The site on the UPF0225 protein YchJ from Nitrosophilus labii poses a mixed chemical problem. Aromatic and aliphatic side chains from helices and strands lie beside acidic residues and a stretch of accessible backbone, so a binder faces both greasy surface and polar groups that must give up water to be buried. The binder here is a nanobody, numbered sequentially along its chain, as is the target. All structures and changes in binding come from computer prediction, and none has been measured at the bench.

Target sequence: MAPDALTLMKSRYCAYATGKVHYIIKTTHPDNSDYTEDTKRWKEDIALFCKNTDFLKLTVLQFIDGKEEAYVTFSAILSSGELKEKSRFLKKDGKWLYVDGEFN

Starting nanobody: EVQLVESGGGLVQPGGSLRLSCAASGVTGSFIAMGWFRQAPGKGREFVATHEIEGFRYRTNYADSVKGRFTISRDNAGNSVYLQMNSLRAEDTAVYYCLFSRGGFDDDSSEYRYWGQGTQVTVSS

The predicted pose of the binder on its target:
């Protein structure tokens, strides 16, 4: 259980880099558009992305902490190019969860 | 040098279907974003359908005018993108361009964007 959204974001990056599919699903907020109770296809899609992508560098650009909502802006260098994202996180039942991204 | 090869355009009657294909050559691996844009005669280039990475997963986006009729897909390697166009209408007549990008679509750097030369889709009786 991550103590804040920044720690959660970093842990999810590592999970993608090492193919830890269950961790990605466990740390995704129900408001995320990928969220589904039948997780079979979701797990397969995550695994395929991890297989086809090398995660080369992560740079955290900004962390806006909060009590129930937080944001982390980062730049990630992937085998596919440079991903820039401002990720939004919400606290649900005391746990930080990833919701969605904006600005790329 | 990255080069995009588009195919699958043509003449079709209203209600018909076409499948467009676009393959990137001169590079291996995937892209941050890929998709389809179109330009009708006398109009600007408009967004049709895209895959773009958000939260380390591809998100699919469609223009409202094509939702439910068009389906974008890609191969597992991420260097080819497809557009299945069903229930075609006269207003879908346009030159269709594929776009591949190593940055997000909001990134204005042209160094990240690769455009195809276009394939004509004509929907006519």

In the starting model, CDR2 of the binder meets the hydrophobic surface through Ile53, Phe56 and Tyr58, while its Arg57 pairs with the target's Asp34. Ile32 in CDR1 and Arg102 in CDR3 form backbone hydrogen bonds with the target's Ser80 and Glu82, respectively. Framework residue Asn76 touches the target's Leu48 and Asn52. Each variant is built on the running best and compared with it.

On this prediction, R57Y in CDR2 would make binding much weaker. The binder's Arg57 lies against the target's loop residue Asp34 and forms a salt bridge with it. With tyrosine there, the complex has no reliable pose from which to read new contacts. A neutral ring cannot form that ion pair, which is a likely reason for the loss. The starting design remains the running best.

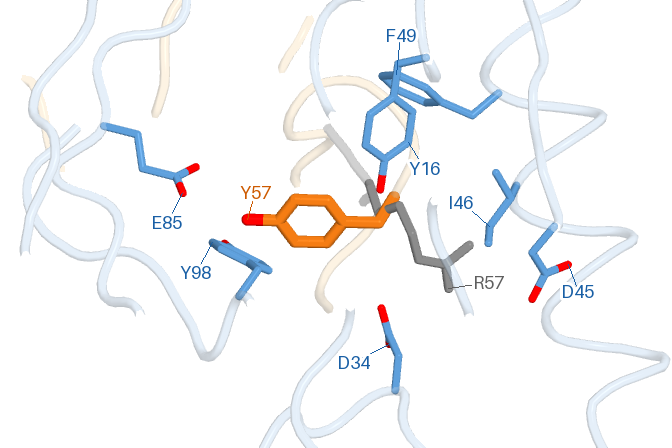
R57Y laid onto the earlier design's pose near the target's Asp34, Asp45 and Phe49, with the old side chain gray, the new one orange and target residues blue. Only one of the repeated predictions is pictured each time, with dashes for its possible hydrogen bonds; the description keeps to bonds found in a majority of the models.

Following G55R and F56L in CDR2, the binder is expected to hold the target far less tightly. Its Gly55 only grazes the target's Tyr16 and Glu85, whereas Phe56 sits in a pocket formed by the target's Tyr13, Tyr16, Phe49, Phe55, Phe74, Ala76, Leu78 and Leu83. The variant cannot be placed with confidence. Leucine may fill this aromatic pocket poorly, or arginine may crowd a spot that held no side chain, and the paired change cannot separate the two. Neither is kept.

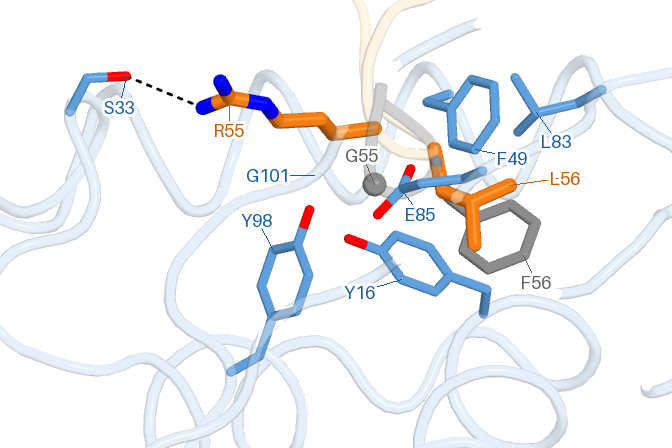
G55R and F56L, with the target's Tyr16, Phe49, Leu83 and Glu85.

Upon E52R, also in CDR2, the modelled complex forms more readily. The binder's Glu52 has no consistent partner on the target, while Arg52 rests against the target's Phe103. Arginine has a long chain and a flat, cationic tip, both suited to an aromatic ring, and removing a negative charge may also help near an acidic surface. E52R joins the running best.

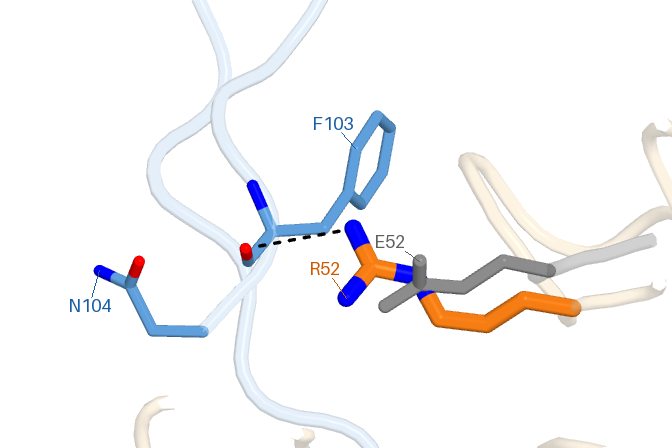
E52R beside the target's Phe103 and Asn104.

If the binder takes on I32F in CDR1, its predicted engagement with the target is about the same. Both residues form a backbone hydrogen bond to the target's Ser80 and lie against Gly81, Glu82 and Leu83, though phenylalanine no longer rests on Ser80. Elsewhere, the binder's Phe56 loses touch with the target's Leu78, and Arg57 loses a salt bridge that it makes to the target's Asp45 in the running best. The position seems to accept a larger hydrophobic group without profiting from it, and Ile32 stays.

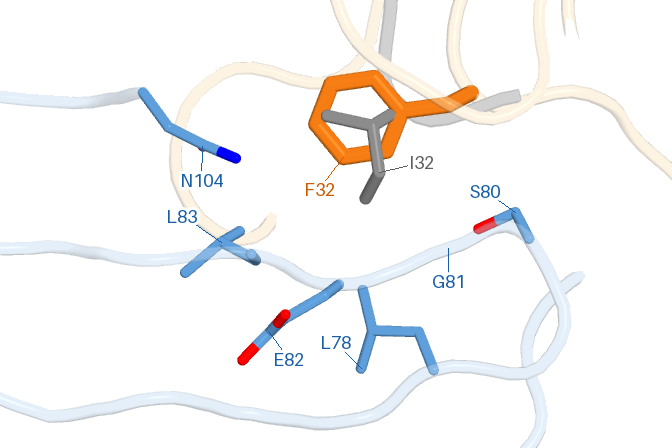
I32F with the target's Leu78 and the stretch from Ser80 to Leu83.

S30G in CDR1 would make binding stronger, according to the prediction. Serine and glycine alike only brush the target's Ser80, so the difference appears in other residues. The binder's Gly29 gains a backbone hydrogen bond with Ser80, and its Arg102 gains hydrogen bonds to the backbone of the target's Ser79 and Ser80. Glycine allows backbone angles that other residues disfavor, and it plausibly lets CDR1 settle against this target loop. S30G is carried forward.

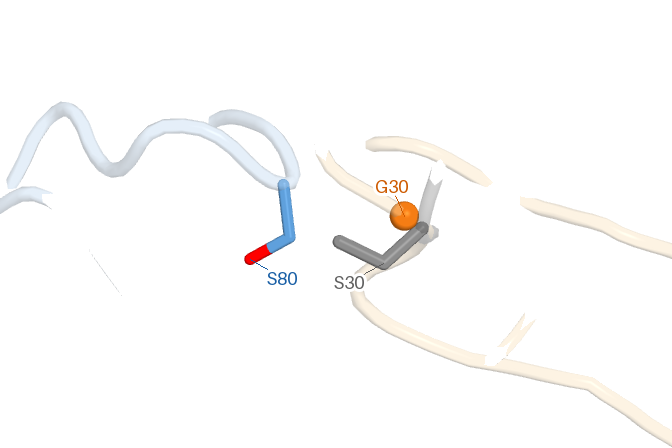
S30G next to the target's Ser80.

Following R57Y, now on the background carrying E52R and S30G, the binder is predicted to bind far less tightly. Arg57 still supplies the salt bridge to the target's Asp34, and the tyrosine variant again has no dependable pose. The improvements elsewhere apparently cannot make up for replacing this residue, so Arg57 stays.

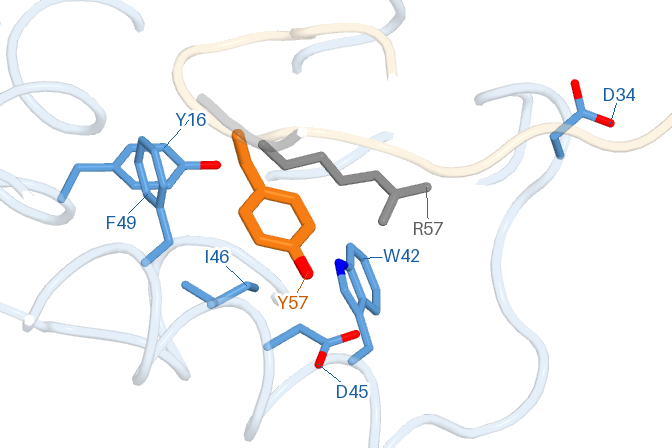
R57Y with the target's Asp34, Trp42, Asp45 and Phe49.

Upon G30P, the complex forms less readily in the model. Proline makes fuller contact with the target's Ser80 than glycine does, but the hydrogen bonds from the binder's Gly29 and Arg102 to the target's Ser79 and Ser80 disappear. These are the same bonds that arrive with S30G. Since glycine outperforms both serine and proline, backbone freedom probably matters more here than side-chain contact. Gly30 is retained.

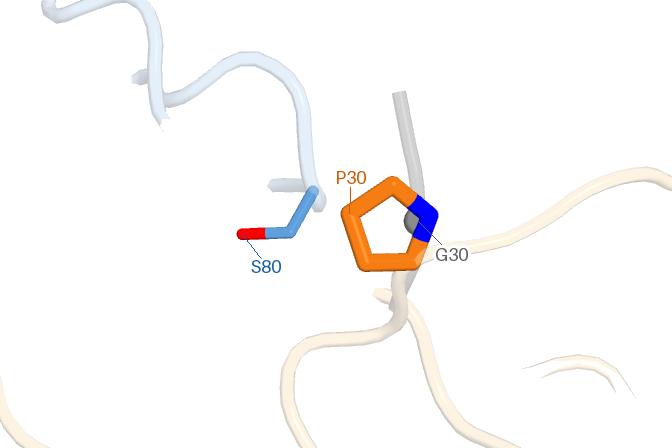
G30P next to the target's Ser80.

With I53V in CDR2, engagement with the target is expected to be preserved. Valine is one carbon shorter than isoleucine and still reaches the target's Phe49 and Leu83. A backbone hydrogen bond between the binder's Phe105 and the target's Asn104 drops out with no evident cost. Either branched side chain seems adequate for this hydrophobic patch, and the running best keeps Ile53.

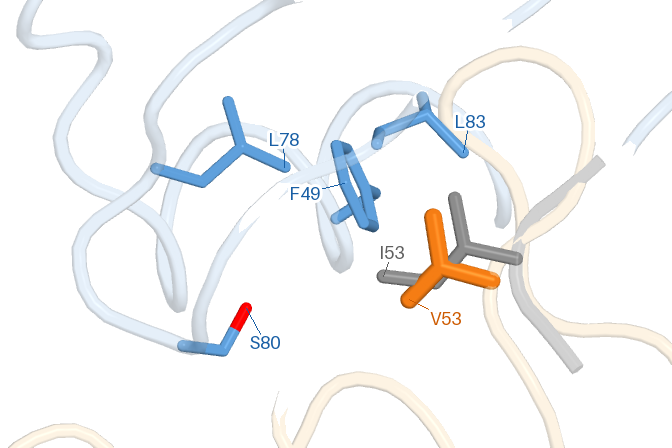
I53V among the target's Phe49, Leu78, Ser80 and Leu83.

On this prediction, F56Y would make binding essentially no different. Tyrosine keeps the contacts with the target's Tyr16, Phe49, Phe55, Phe74 and Leu83, but lacks those that phenylalanine makes with Tyr13, Ala76 and Leu78. The ring may shift to accommodate its hydroxyl while retaining enough aromatic packing to serve. With no gain, Phe56 stays.

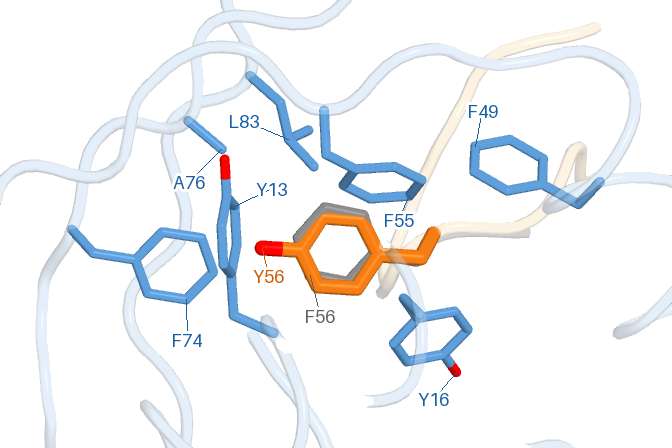
F56Y among the target's Tyr13, Tyr16, Phe49, Phe55, Phe74, Ala76 and Leu83.

Following G104T in CDR3, the binder is predicted to bind about as tightly as the running best. Its Gly104 makes only glancing contact with the target's Glu82 and Asn104. Threonine sits against the target's Leu83, Lys84 and Asn104 and forms a hydrogen bond to the backbone of that asparagine. The added contacts do not explain the unchanged outcome, and the substitution is not adopted.

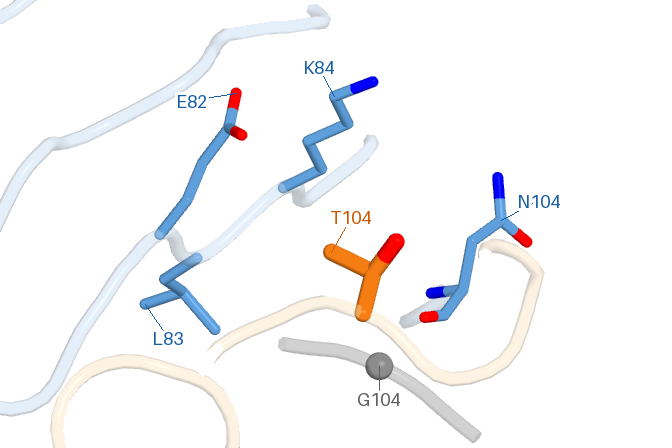
G104T with the target's Glu82, Leu83, Lys84 and Asn104.

Upon G103P and G104S together, the computed complex forms more readily. The binder's Gly103 merely skims the target's Glu82, whereas Pro103 forms a backbone hydrogen bond with it, necessarily through its carbonyl because proline has no amide hydrogen. Ser104 touches Glu82 only lightly. The binder's Phe105 gains a backbone hydrogen bond to Glu82, and in CDR2 Tyr58 gains contact with the target's Leu48 and a hydrogen bond to Asn52. In exchange, the binder's Ile32 leaves Glu82, and Arg102 gives up its bond to the Ser80 backbone and its contact with Gly81. Replacing consecutive glycines may stiffen CDR3 in a shape that fits the target's strand, though neither substitution can be credited alone. Both enter the running best.

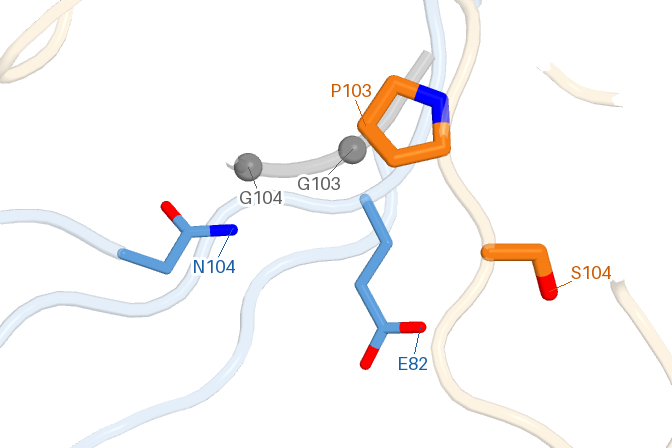
G103P and G104S with the target's Glu82 and Asn104.

If the binder takes on F56N, its predicted engagement with the target is severely impaired. Phe56 fills the pocket around the target's Tyr16, Phe49 and Phe74, and the asparagine variant yields no trustworthy pose. A small amide would leave space unfilled and bury polar atoms among hydrocarbons. Together with the tolerance for tyrosine, this suggests a need for a large ring. Phe56 is retained.

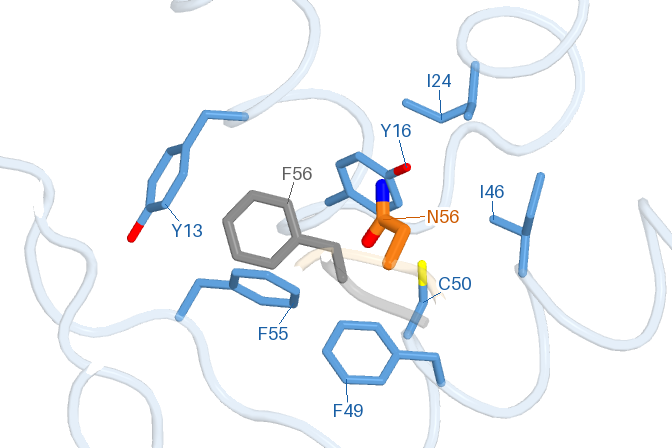
F56N laid onto the earlier design's pose, with the target's Tyr13, Tyr16, Phe49 and Phe55.

F56L combined with Y58S would make binding much weaker in the model. In the running best, Phe56 occupies the pocket, while Tyr58 lies on the target's helical Leu48 and Phe49 and forms a hydrogen bond with Asn52. No settled pose emerges for the variant. Removing both rings probably strips CDR2 of much of its hydrophobic contact, but the share due to each is unknown. The pair is discarded.

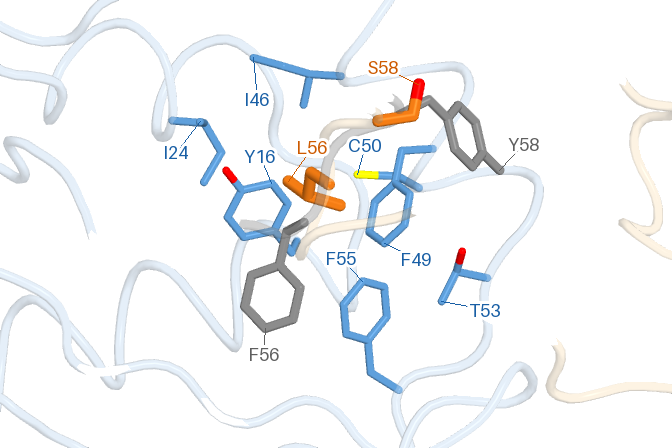
F56L and Y58S laid onto the earlier design's pose, with the target's Tyr16, Phe49, Thr53 and Phe55.

Following Y58F alone, the binder is expected to bind far less tightly. Phenylalanine retains the ring that lies on the target's Leu48 and Phe49, yet the model cannot dock this variant reliably. Only the hydroxyl is missing, which points to the hydrogen bond with the target's Asn52 as important in this background. Tyr58 stays.

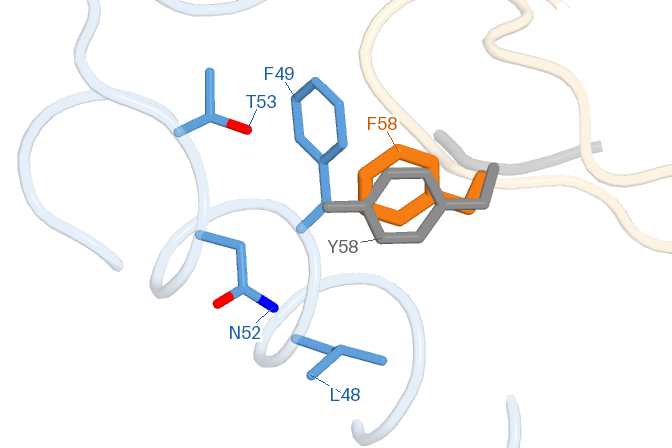
Y58F with the target's Leu48, Phe49, Asn52 and Thr53.

Upon Y58I, the modelled complex forms much less readily, and its pose is again uncertain. Isoleucine is hydrophobic, but offers neither a flat face for the target's Leu48 and Phe49 nor a polar group for Asn52. The results with phenylalanine, isoleucine and, less directly, serine all fit a need for a hydroxyl held at the end of a ring. The running best is unchanged.

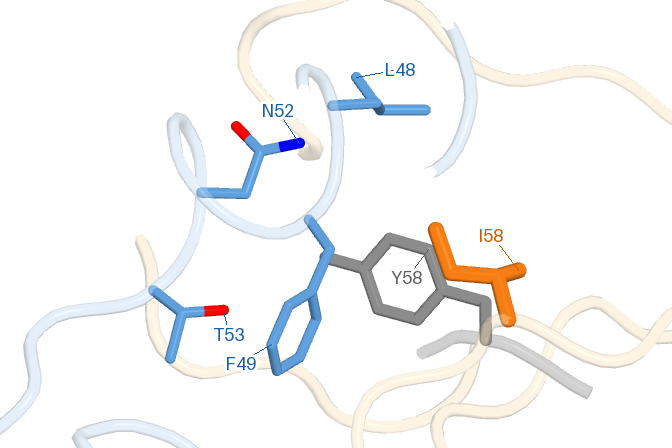
Y58I with the target's Leu48, Phe49, Asn52 and Thr53.

If the binder takes on G29E in CDR1 and F105Y in CDR3, its engagement with the target is predicted to be impaired. Gly29 forms a backbone hydrogen bond with the target's Ser80, while Glu29 has no lasting contact. Tyr105 still lies on the target's Glu82 and Lys84, but lacks Phe105's backbone hydrogen bond to Glu82 and its contact with Asn104. Each position loses an interaction, so either could be responsible, and neither substitution is kept.

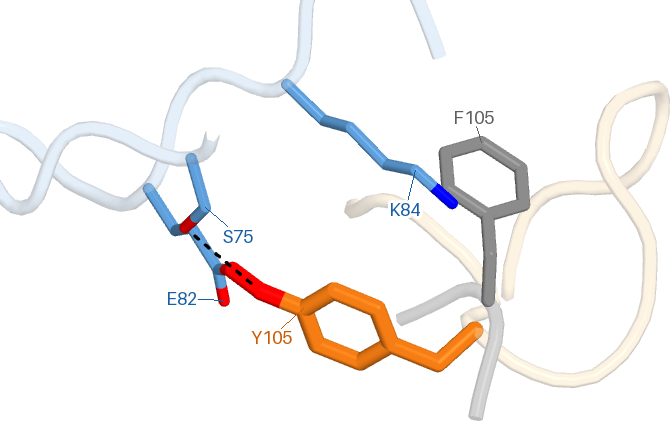
F105Y, with the old binder laid onto the new pose, beside the target's Ser75, Glu82 and Lys84.

The best design overall carries S30G, E52R, G103P and G104S. It is predicted to bind far better than the starting nanobody, and its interface is modelled with confidence.

Final nanobody: EVQLVESGGGLVQPGGSLRLSCAASGVTGGFIAMGWFRQAPGKGREFVATHRIEGFRYRTNYADSVKGRFTISRDNAGNSVYLQMNSLRAEDTAVYYCLFSRPSFDDDSSEYRYWGQGTQVTVSS

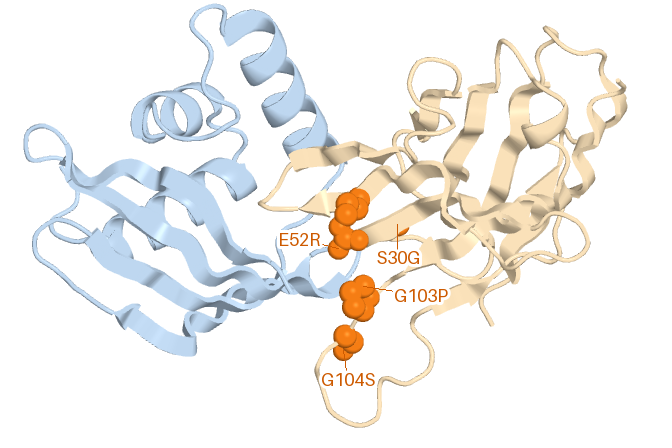
The whole final complex, with the target pale blue, the binder pale orange and the side chains that differ from the start as orange spheres.

The predictions favor a binder anchored through CDR2. Position 56 calls for phenylalanine or tyrosine in the target's aromatic pocket, position 57 for arginine facing Asp34, and position 58 for tyrosine lying on Leu48 and Phe49 with its hydroxyl available to Asn52. Arginine is preferred to glutamate at binder position 52, although in the final model it is Glu54 that rests on the target's Phe103, so the Arg52 contact may not be the whole reason. Binder positions 32 and 53 accept the alternative hydrophobic residues tried.

Along the target's Ser79 to Glu82, the predictions favor backbone hydrogen bonding, supported by Gly29 and Gly30 in CDR1 and by Arg102, the Pro103 and Ser104 pair, and Phe105 in CDR3. The binder's Asp106 remains close to the like-charged Glu82 of the target, a possible repulsion that is untested. The changes to avoid are a small polar residue at 56, tyrosine at 57, loss of the tyrosine at 58, proline at 30, and the paired substitutions that lower predicted binding: F56L with G55R or Y58S, and G29E with F105Y.